# A nanobody against a helical face of ribose-5-phosphate isomerase

The surface this nanobody covers is built from helices, with aromatic and aliphatic side chains lying among charged ones. It belongs to a ribose-5-phosphate isomerase from Clostridiaceae, and the sequence shown may be a single domain of that protein.

Target sequence: MSIEEKYELIIRAICEVKGIEKDDIFTILKDNNCKYLLFLMMRKYKCNYTDRVKEKLNINNNRTINTNLKKAKEKFLINRDFRETYFEISNLVQNEIKKTGEKIS

Starting nanobody: QVQLQESGGGLVQAGGSLRLSCAVSGISVSIAVLYWYRQAPGKQRELVAIILSDGELFYADSAKGRFTISRDNTKNTVYLQMDNLKPEDTAVYYCNAERNKVGYWGQGTQVTVSS

Co-folded model of the target and the binder:
Amino acid sequence: MSIEEKYELIIRAICEVKGIEKDDIFTILKDNNCKYLLFLMMRKYKCNYTDRVKEKLNINNNRTINTNLKKAKEKFLINRDFRETYFEISNLVQNEIKKTGEKIS
Amino acid sequence: QVQLQESGGGLVQAGGSLRLSCAVSGISVSIAVLYWYRQAPGKQRELVAIILSDGELFYADSAKGRFTISRDNTKNTVYLQMDNLKPEDTAVYYCNAERNKVGYWGQGTQVTVSS
């Protein structure tokens, strides 16, 4: 699965679980919880920050990525509902990866 | 049916190390989310570390750089390696396994860090 395919799958899964209109990246980026889930999923599935992905996310530097990951991990540790949402999204992503025959890890 | 048993606690001097073990039966650690919590006297139980079924790790800020969660799927056991221990790490440590939104708790093991 290409980096672009992983990116699109992650966005779709977040939108589905959170009840956001399909592929509405702007609503994801405006909501801190959705944004934190995005950064955690990008790391989990090794979806690298290529120039194209950075443009789609309006990311100018790695400091933005690291700051959001830190905040996302903090929320994951203290908030059970956030963790359960994370598990739901990860489950959807894993199922789609399984359909393509790629190893799940 | 599902049982968790912590061990490896004890009295240790500040700067020392301990390795906690959590033996699990009735459920495979490879398909569960495993947690270490701790509770100091008079305080609320707090999360220390998480290992997900796929091996992803999360640590509380108080544990980062000093504690390491791991598991051994063949022994069905979860570990917490605790290095550079401080008196504020004194607490009862609990392991917790979660599968399909059902959580199972151990009885806890006491860790006491003397100055």

All structures and outcomes here come from computation, and none has been measured in an experiment. Residues are numbered sequentially along each chain, without an antibody numbering scheme.

At the start, the binder's Val33 and Leu52 rest against the target's Phe87, while its Leu47, Ile50 and Phe58 cover the area around the target's Phe76 and Leu77. The binder's Asp54 and Glu56 form salt bridges with target Lys44, and its Glu98 pairs with target Arg80. Each design is made from, and compared with, the best one so far, called the parent sequence.

## CDR1 and CDR2 against the helices

How does Y35D affect the predicted favourability of binding? It drops sharply. The binder's Tyr35, in CDR1, only grazes target Arg83 and Phe87, yet with aspartate there the nanobody cannot be placed reliably. An acid might seem a good partner for the arginine, but the cost of holding a charge beside the nonpolar phenylalanine probably outweighs any attraction.

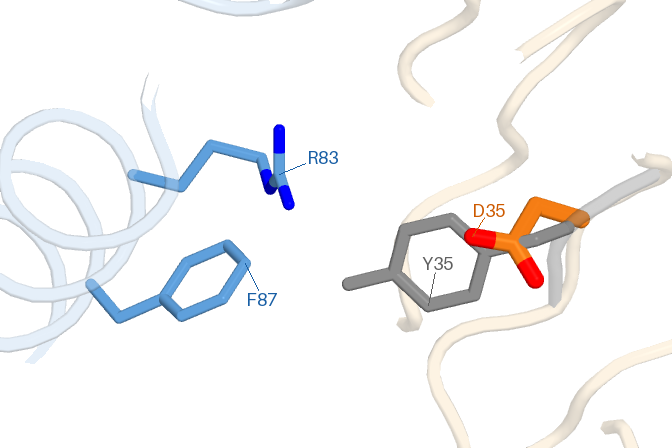
Y35D is overlaid on the parent's pose near target Arg83 and Phe87, with the old side chain gray, the new one orange and target residues blue. Here and below, any dashes link polar atoms that lie close in one sampled model; a bond that most other predictions lack is treated as absent in the text.

Is D54S an upgrade over the parent sequence? No, it is predicted to be a large downgrade. The binder's Asp54, in CDR2, forms a salt bridge with target Lys44, and the serine variant has no dependable pose. Serine can make hydrogen bonds, but it lacks the negative charge that seems to anchor this loop.

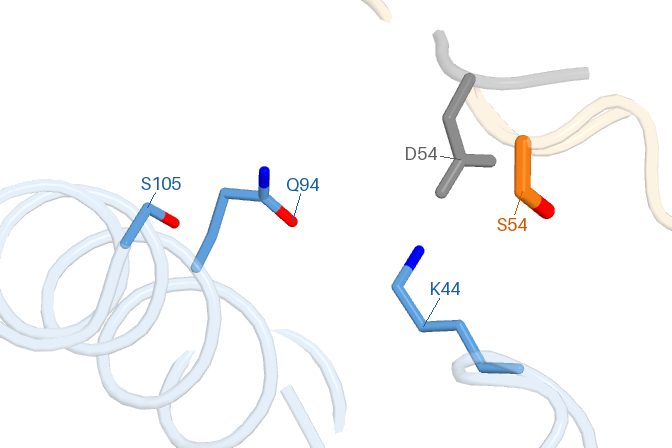
D54S is shown with target Lys44, Gln94 and Ser105.

Were the binder to carry F58W, how would it fare? Likely far better than the parent sequence. The binder's Phe58, in CDR2, lies against target Lys73, Phe76 and Leu77. Tryptophan keeps these contacts and also reaches target Leu40. Its larger ring system plausibly shields more of this mostly nonpolar patch from water. F58W is carried forward.

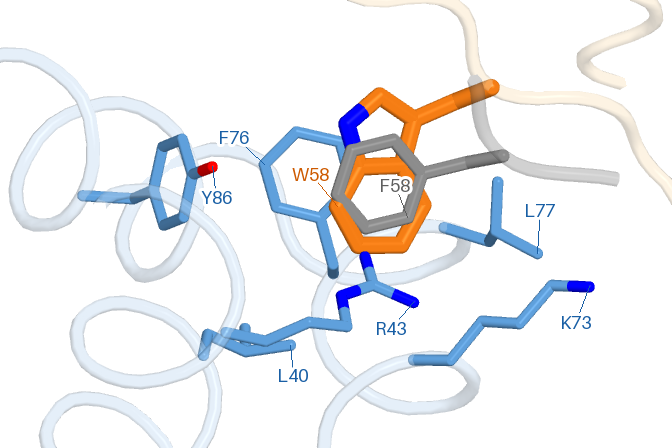
F58W is shown with target Leu40, Lys73, Phe76 and Leu77.

## CDR3 and the charged surface opposite

Suppose E98Y/G103S were introduced: what would happen to binding? It is predicted to improve greatly. In CDR3, Glu98 pairs with target Arg80 but also sits near the like charge of target Glu84. Tyr98 gives up the salt bridge and lies against target Glu84 and Phe87. Binder position 103 makes no lasting contact as either glycine or serine. Elsewhere, the binder's Tyr35 gains a hydrogen bond to target Arg83, and its Trp58 loses touch with target Leu40.

Trading repulsion for aromatic packing is a reasonable explanation, although neither mutation is tested alone, so the credit belongs to the pair. Both join the parent sequence.

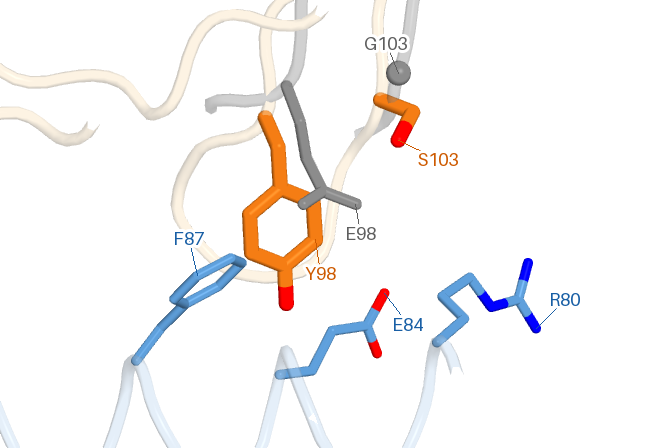
E98Y/G103S is shown with target Arg80, Glu84 and Phe87.

## The loops facing target Lys44 and Phe87

Where does the D54A/Y59S design land relative to the parent sequence? Far below it in the prediction. In CDR2, alanine removes the charge that Asp54 offers target Lys44, and serine replaces a tyrosine that only brushes target Leu77. No convincing bound arrangement emerges. The earlier D54S result makes the lost acid the likelier cause, but Y59S may contribute.

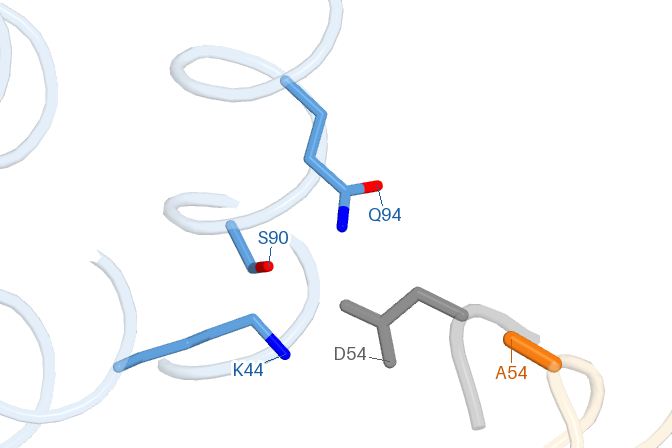
D54A is shown with target Lys44, Ser90 and Gln94.

What does S53T do to the computed favourability of binding? It leaves it about the same. The binder's Ser53, in CDR2, has no persistent partner, and threonine, a methyl group larger, just reaches target Asn91. The binder's Trp58 also regains target Leu40, which suggests that this contact alone counts for little. The parent sequence keeps serine.

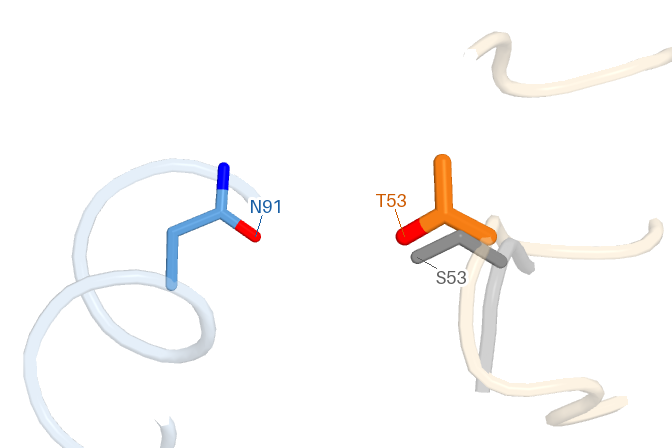
S53T is shown with target Asn91.

Does V33W upgrade the parent sequence? No, the modelled result is a steep downgrade. The binder's Val33, in CDR1, sits against target Phe87, and with tryptophan the complex has no well-defined pose. Both side chains are hydrophobic, so size is the probable problem: a space that suits valine may be too tight for an indole ring.

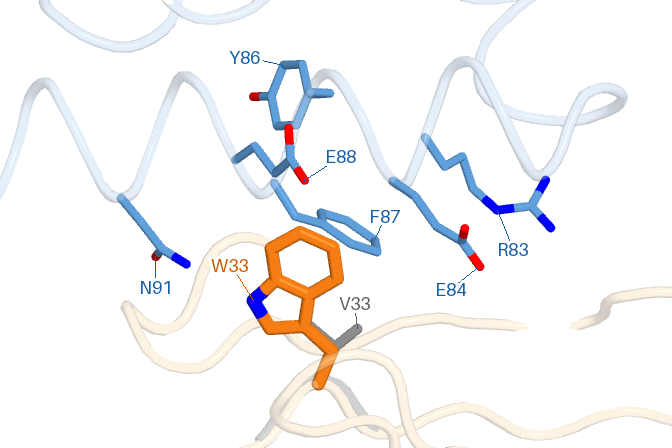
V33W is overlaid on the parent's pose among target Arg83, Glu84, Tyr86, Phe87, Glu88 and Asn91.

How would D54S fare now that the parent sequence carries F58W/E98Y/G103S? It is again expected to do far worse. Without the charge that pairs with target Lys44, the binder once more lacks a reliable placement. The gains made elsewhere apparently cannot make up for it.

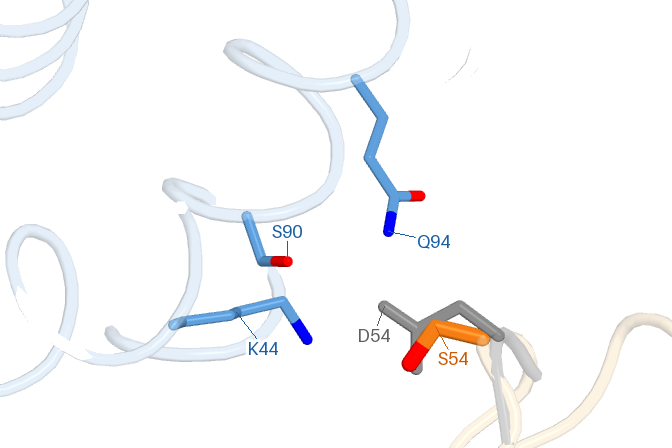
D54S is overlaid on the parent's pose near target Lys44, Ser90 and Gln94.

Suppose the mutation were D54N: what would happen to binding? It is predicted to weaken greatly. Asparagine has nearly the shape of aspartate, but its neutral amide cannot form a salt bridge with target Lys44, and no trustworthy pose results. This close comparison points to charge as a requirement at binder position 54.

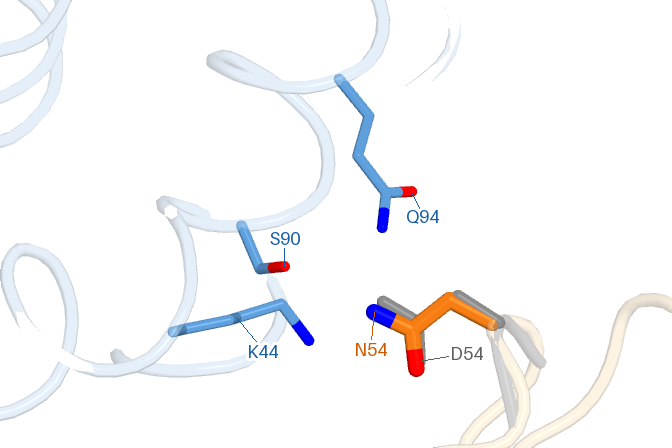
D54N is overlaid on the parent's pose near target Lys44, Ser90 and Gln94.

Where does D54E stand against the parent sequence? It is computed to fall far below it. The binder's Glu54 keeps the salt bridge to target Lys44 and adds a hydrogen bond to target Ser90, while its Glu56 gains a salt bridge to target Arg43. These contacts do not explain the loss. The longer, more flexible side chain may carry a cost, in which case the position needs aspartate's short reach as well as its charge.

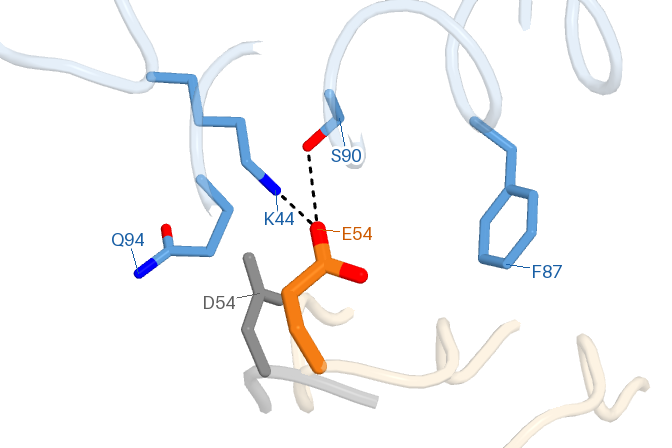
D54E is shown with target Lys44, Phe87, Ser90 and Gln94.

## Around the target's aromatic side chains

How does Y98K affect the modelled favourability of binding? It goes down steeply. The binder's Tyr98 lies across target Glu84 and Phe87, whereas the lysine variant cannot be positioned with confidence. Lysine could in principle pair with the glutamate, but it has no flat ring to lay against the phenylalanine. Packing appears to matter more here than opposite charge.

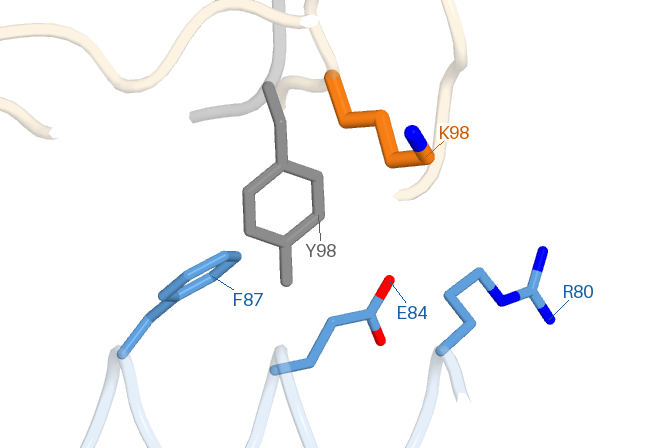
Y98K is overlaid on the parent's pose near target Arg80, Glu84 and Phe87.

Is Y35M an upgrade over the parent sequence? Yes, it is a predicted upgrade. In this parent, Tyr35 of CDR1 hydrogen-bonds to target Arg83 and rests on target Phe87. Methionine keeps only the packing, but the binder's framework Tyr37 takes over the hydrogen bond to Arg83. The binder's Ile50 also comes against target Phe87, and its Tyr98 gains a hydrogen bond to target Glu88.

A slimmer, flexible side chain may let its neighbours settle closer while keeping the site nonpolar, as aspartate does not. Y35M is carried forward.

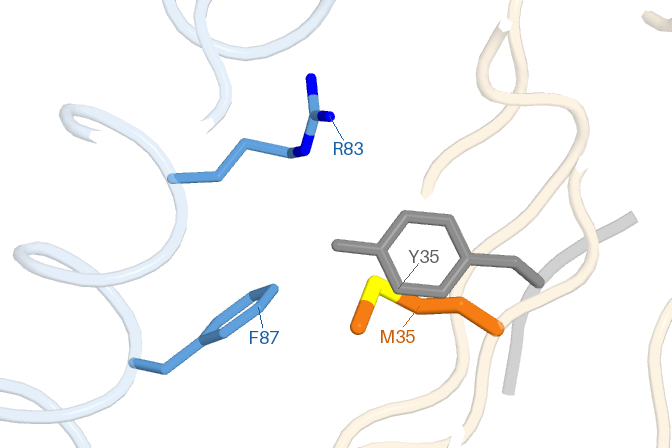
Y35M is shown with target Arg83 and Phe87.

Were the binder to carry W58A/Y98V, how would it fare? It is expected to be far worse than the parent sequence. Its Trp58 covers target Lys73, Phe76 and Leu77, and its Tyr98 covers target Glu84, Phe87 and Glu88. With both rings gone, no credible pose remains. Alanine and valine are probably too small to span these surfaces, though their separate effects are unknown.

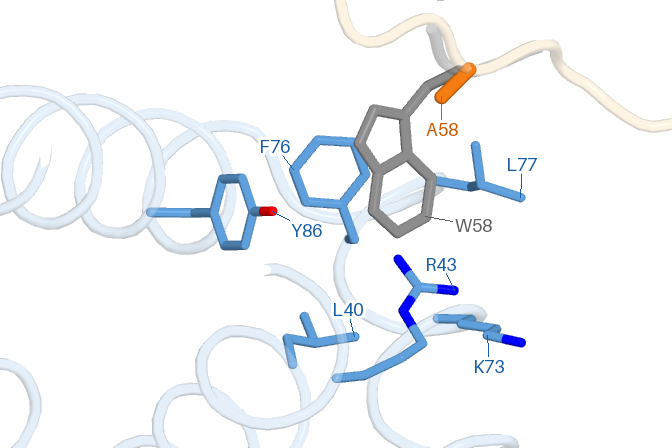
W58A is overlaid on the parent's pose near target Leu40, Lys73, Phe76 and Leu77.

## Along CDR3 and CDR2

If S103D were introduced, what would happen to binding? It is predicted to become much weaker. The binder's Ser103, in CDR3, only skims target Arg80 and Glu84. Aspartate forms a salt bridge with that arginine, but the binder's Lys101 loses its contact with target Glu88. The new pairing may pull the loop out of position, or the nearby target Glu84 may repel the acid. An added salt bridge need not be a net gain.

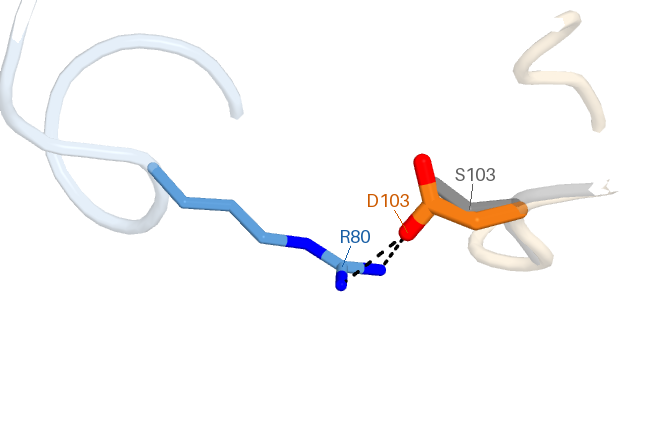
S103D is shown with target Arg80, the parent overlaid on the variant's pose.

Where does W58V/Y98E land relative to the parent sequence? Its predicted place is far below. Valine shrinks the CDR2 side chain facing target Lys73, Phe76 and Leu77. Glutamate removes the CDR3 ring from target Phe87 and returns an acid to the vicinity of target Glu84 and Glu88. The design has no reliable pose, and either mutation or both could be responsible.

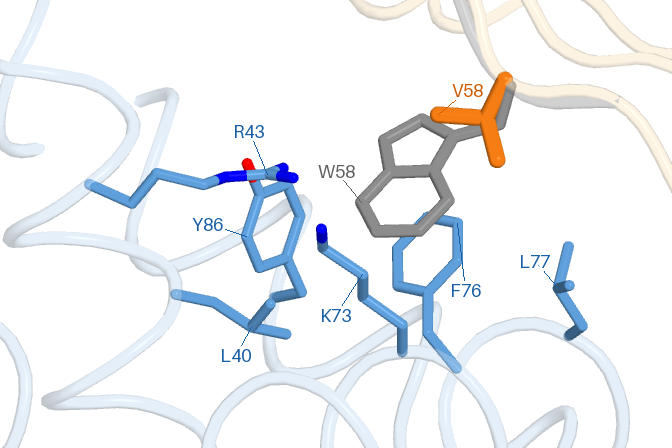
W58V is overlaid on the parent's pose near target Leu40, Lys73, Phe76 and Leu77.

How is the computed favourability of binding affected by Y59W? It is essentially unchanged. At this CDR2 position, tyrosine and tryptophan alike make only glancing contact with target Leu77. Unlike at binder position 58, a bigger ring seems to find no extra surface to cover. The parent sequence keeps tyrosine.

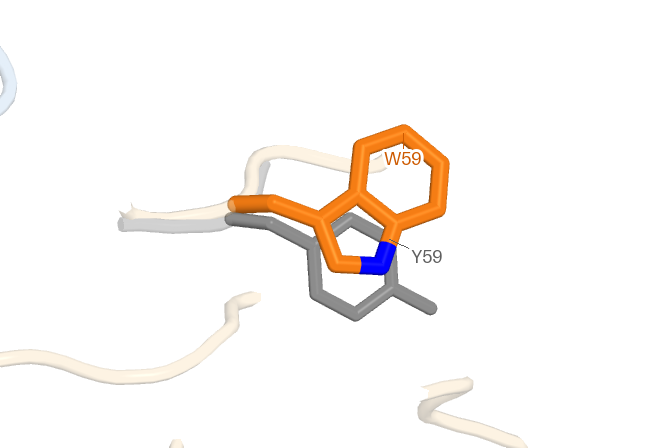
Y59W is shown with no target residue near enough to be drawn.

Is L52Y an upgrade for binding? No, it is predicted to be a large downgrade. The binder's Leu52, in CDR2, nestles against target Tyr86 and Phe87, and the tyrosine variant finds no convincing fit. A longer, rigid side chain with a polar tip probably crowds these rings.

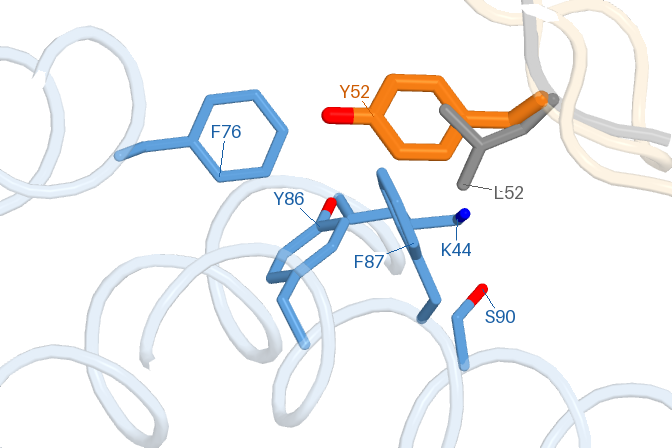
L52Y is overlaid on the parent's pose near target Lys44, Phe76, Tyr86, Phe87 and Ser90.

## The interface as a whole

The best design carries Y35M/F58W/E98Y/G103S. It is predicted to bind far better than the starting nanobody, and its interface is modelled with confidence.

Final sequence: QVQLQESGGGLVQAGGSLRLSCAVSGISVSIAVLMWYRQAPGKQRELVAIILSDGELWYADSAKGRFTISRDNTKNTVYLQMDNLKPEDTAVYYCNAYRNKVSYWGQGTQVTVSS

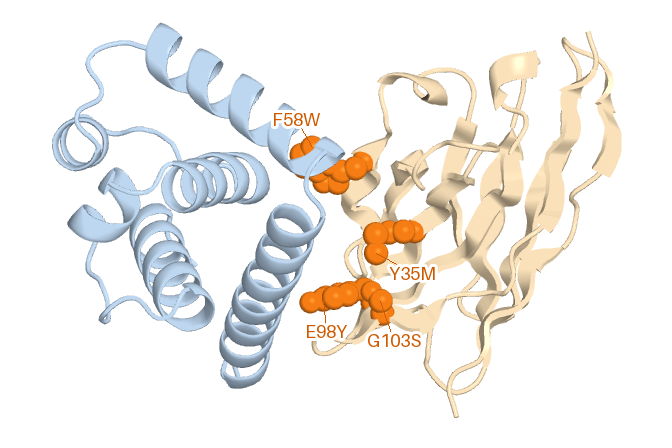
The final complex shows the target in pale blue, the binder in pale orange and the side chains changed by Y35M/F58W/E98Y/G103S as orange spheres.

The predictions favour a binder that surrounds target Phe87 with modestly sized nonpolar side chains: Val33, Met35, Ile50 and Leu52. They favour large aromatics at binder positions 58 and 98, with tryptophan over target Lys73, Phe76 and Leu77, and tyrosine over target Glu84, Phe87 and Glu88. Opposite target Lys44, they call for aspartate at binder position 54, accompanied in the model by Glu56. Framework Tyr37 and Leu47 add contacts with target Arg83, though neither is varied here.

The same predictions argue against bulky rings at binder positions 33 and 52, acids at 35 and 103, lysine at 98, and removing the rings at 58 and 98 together. At position 54, they disfavour both the neutral replacements tried and the longer glutamate.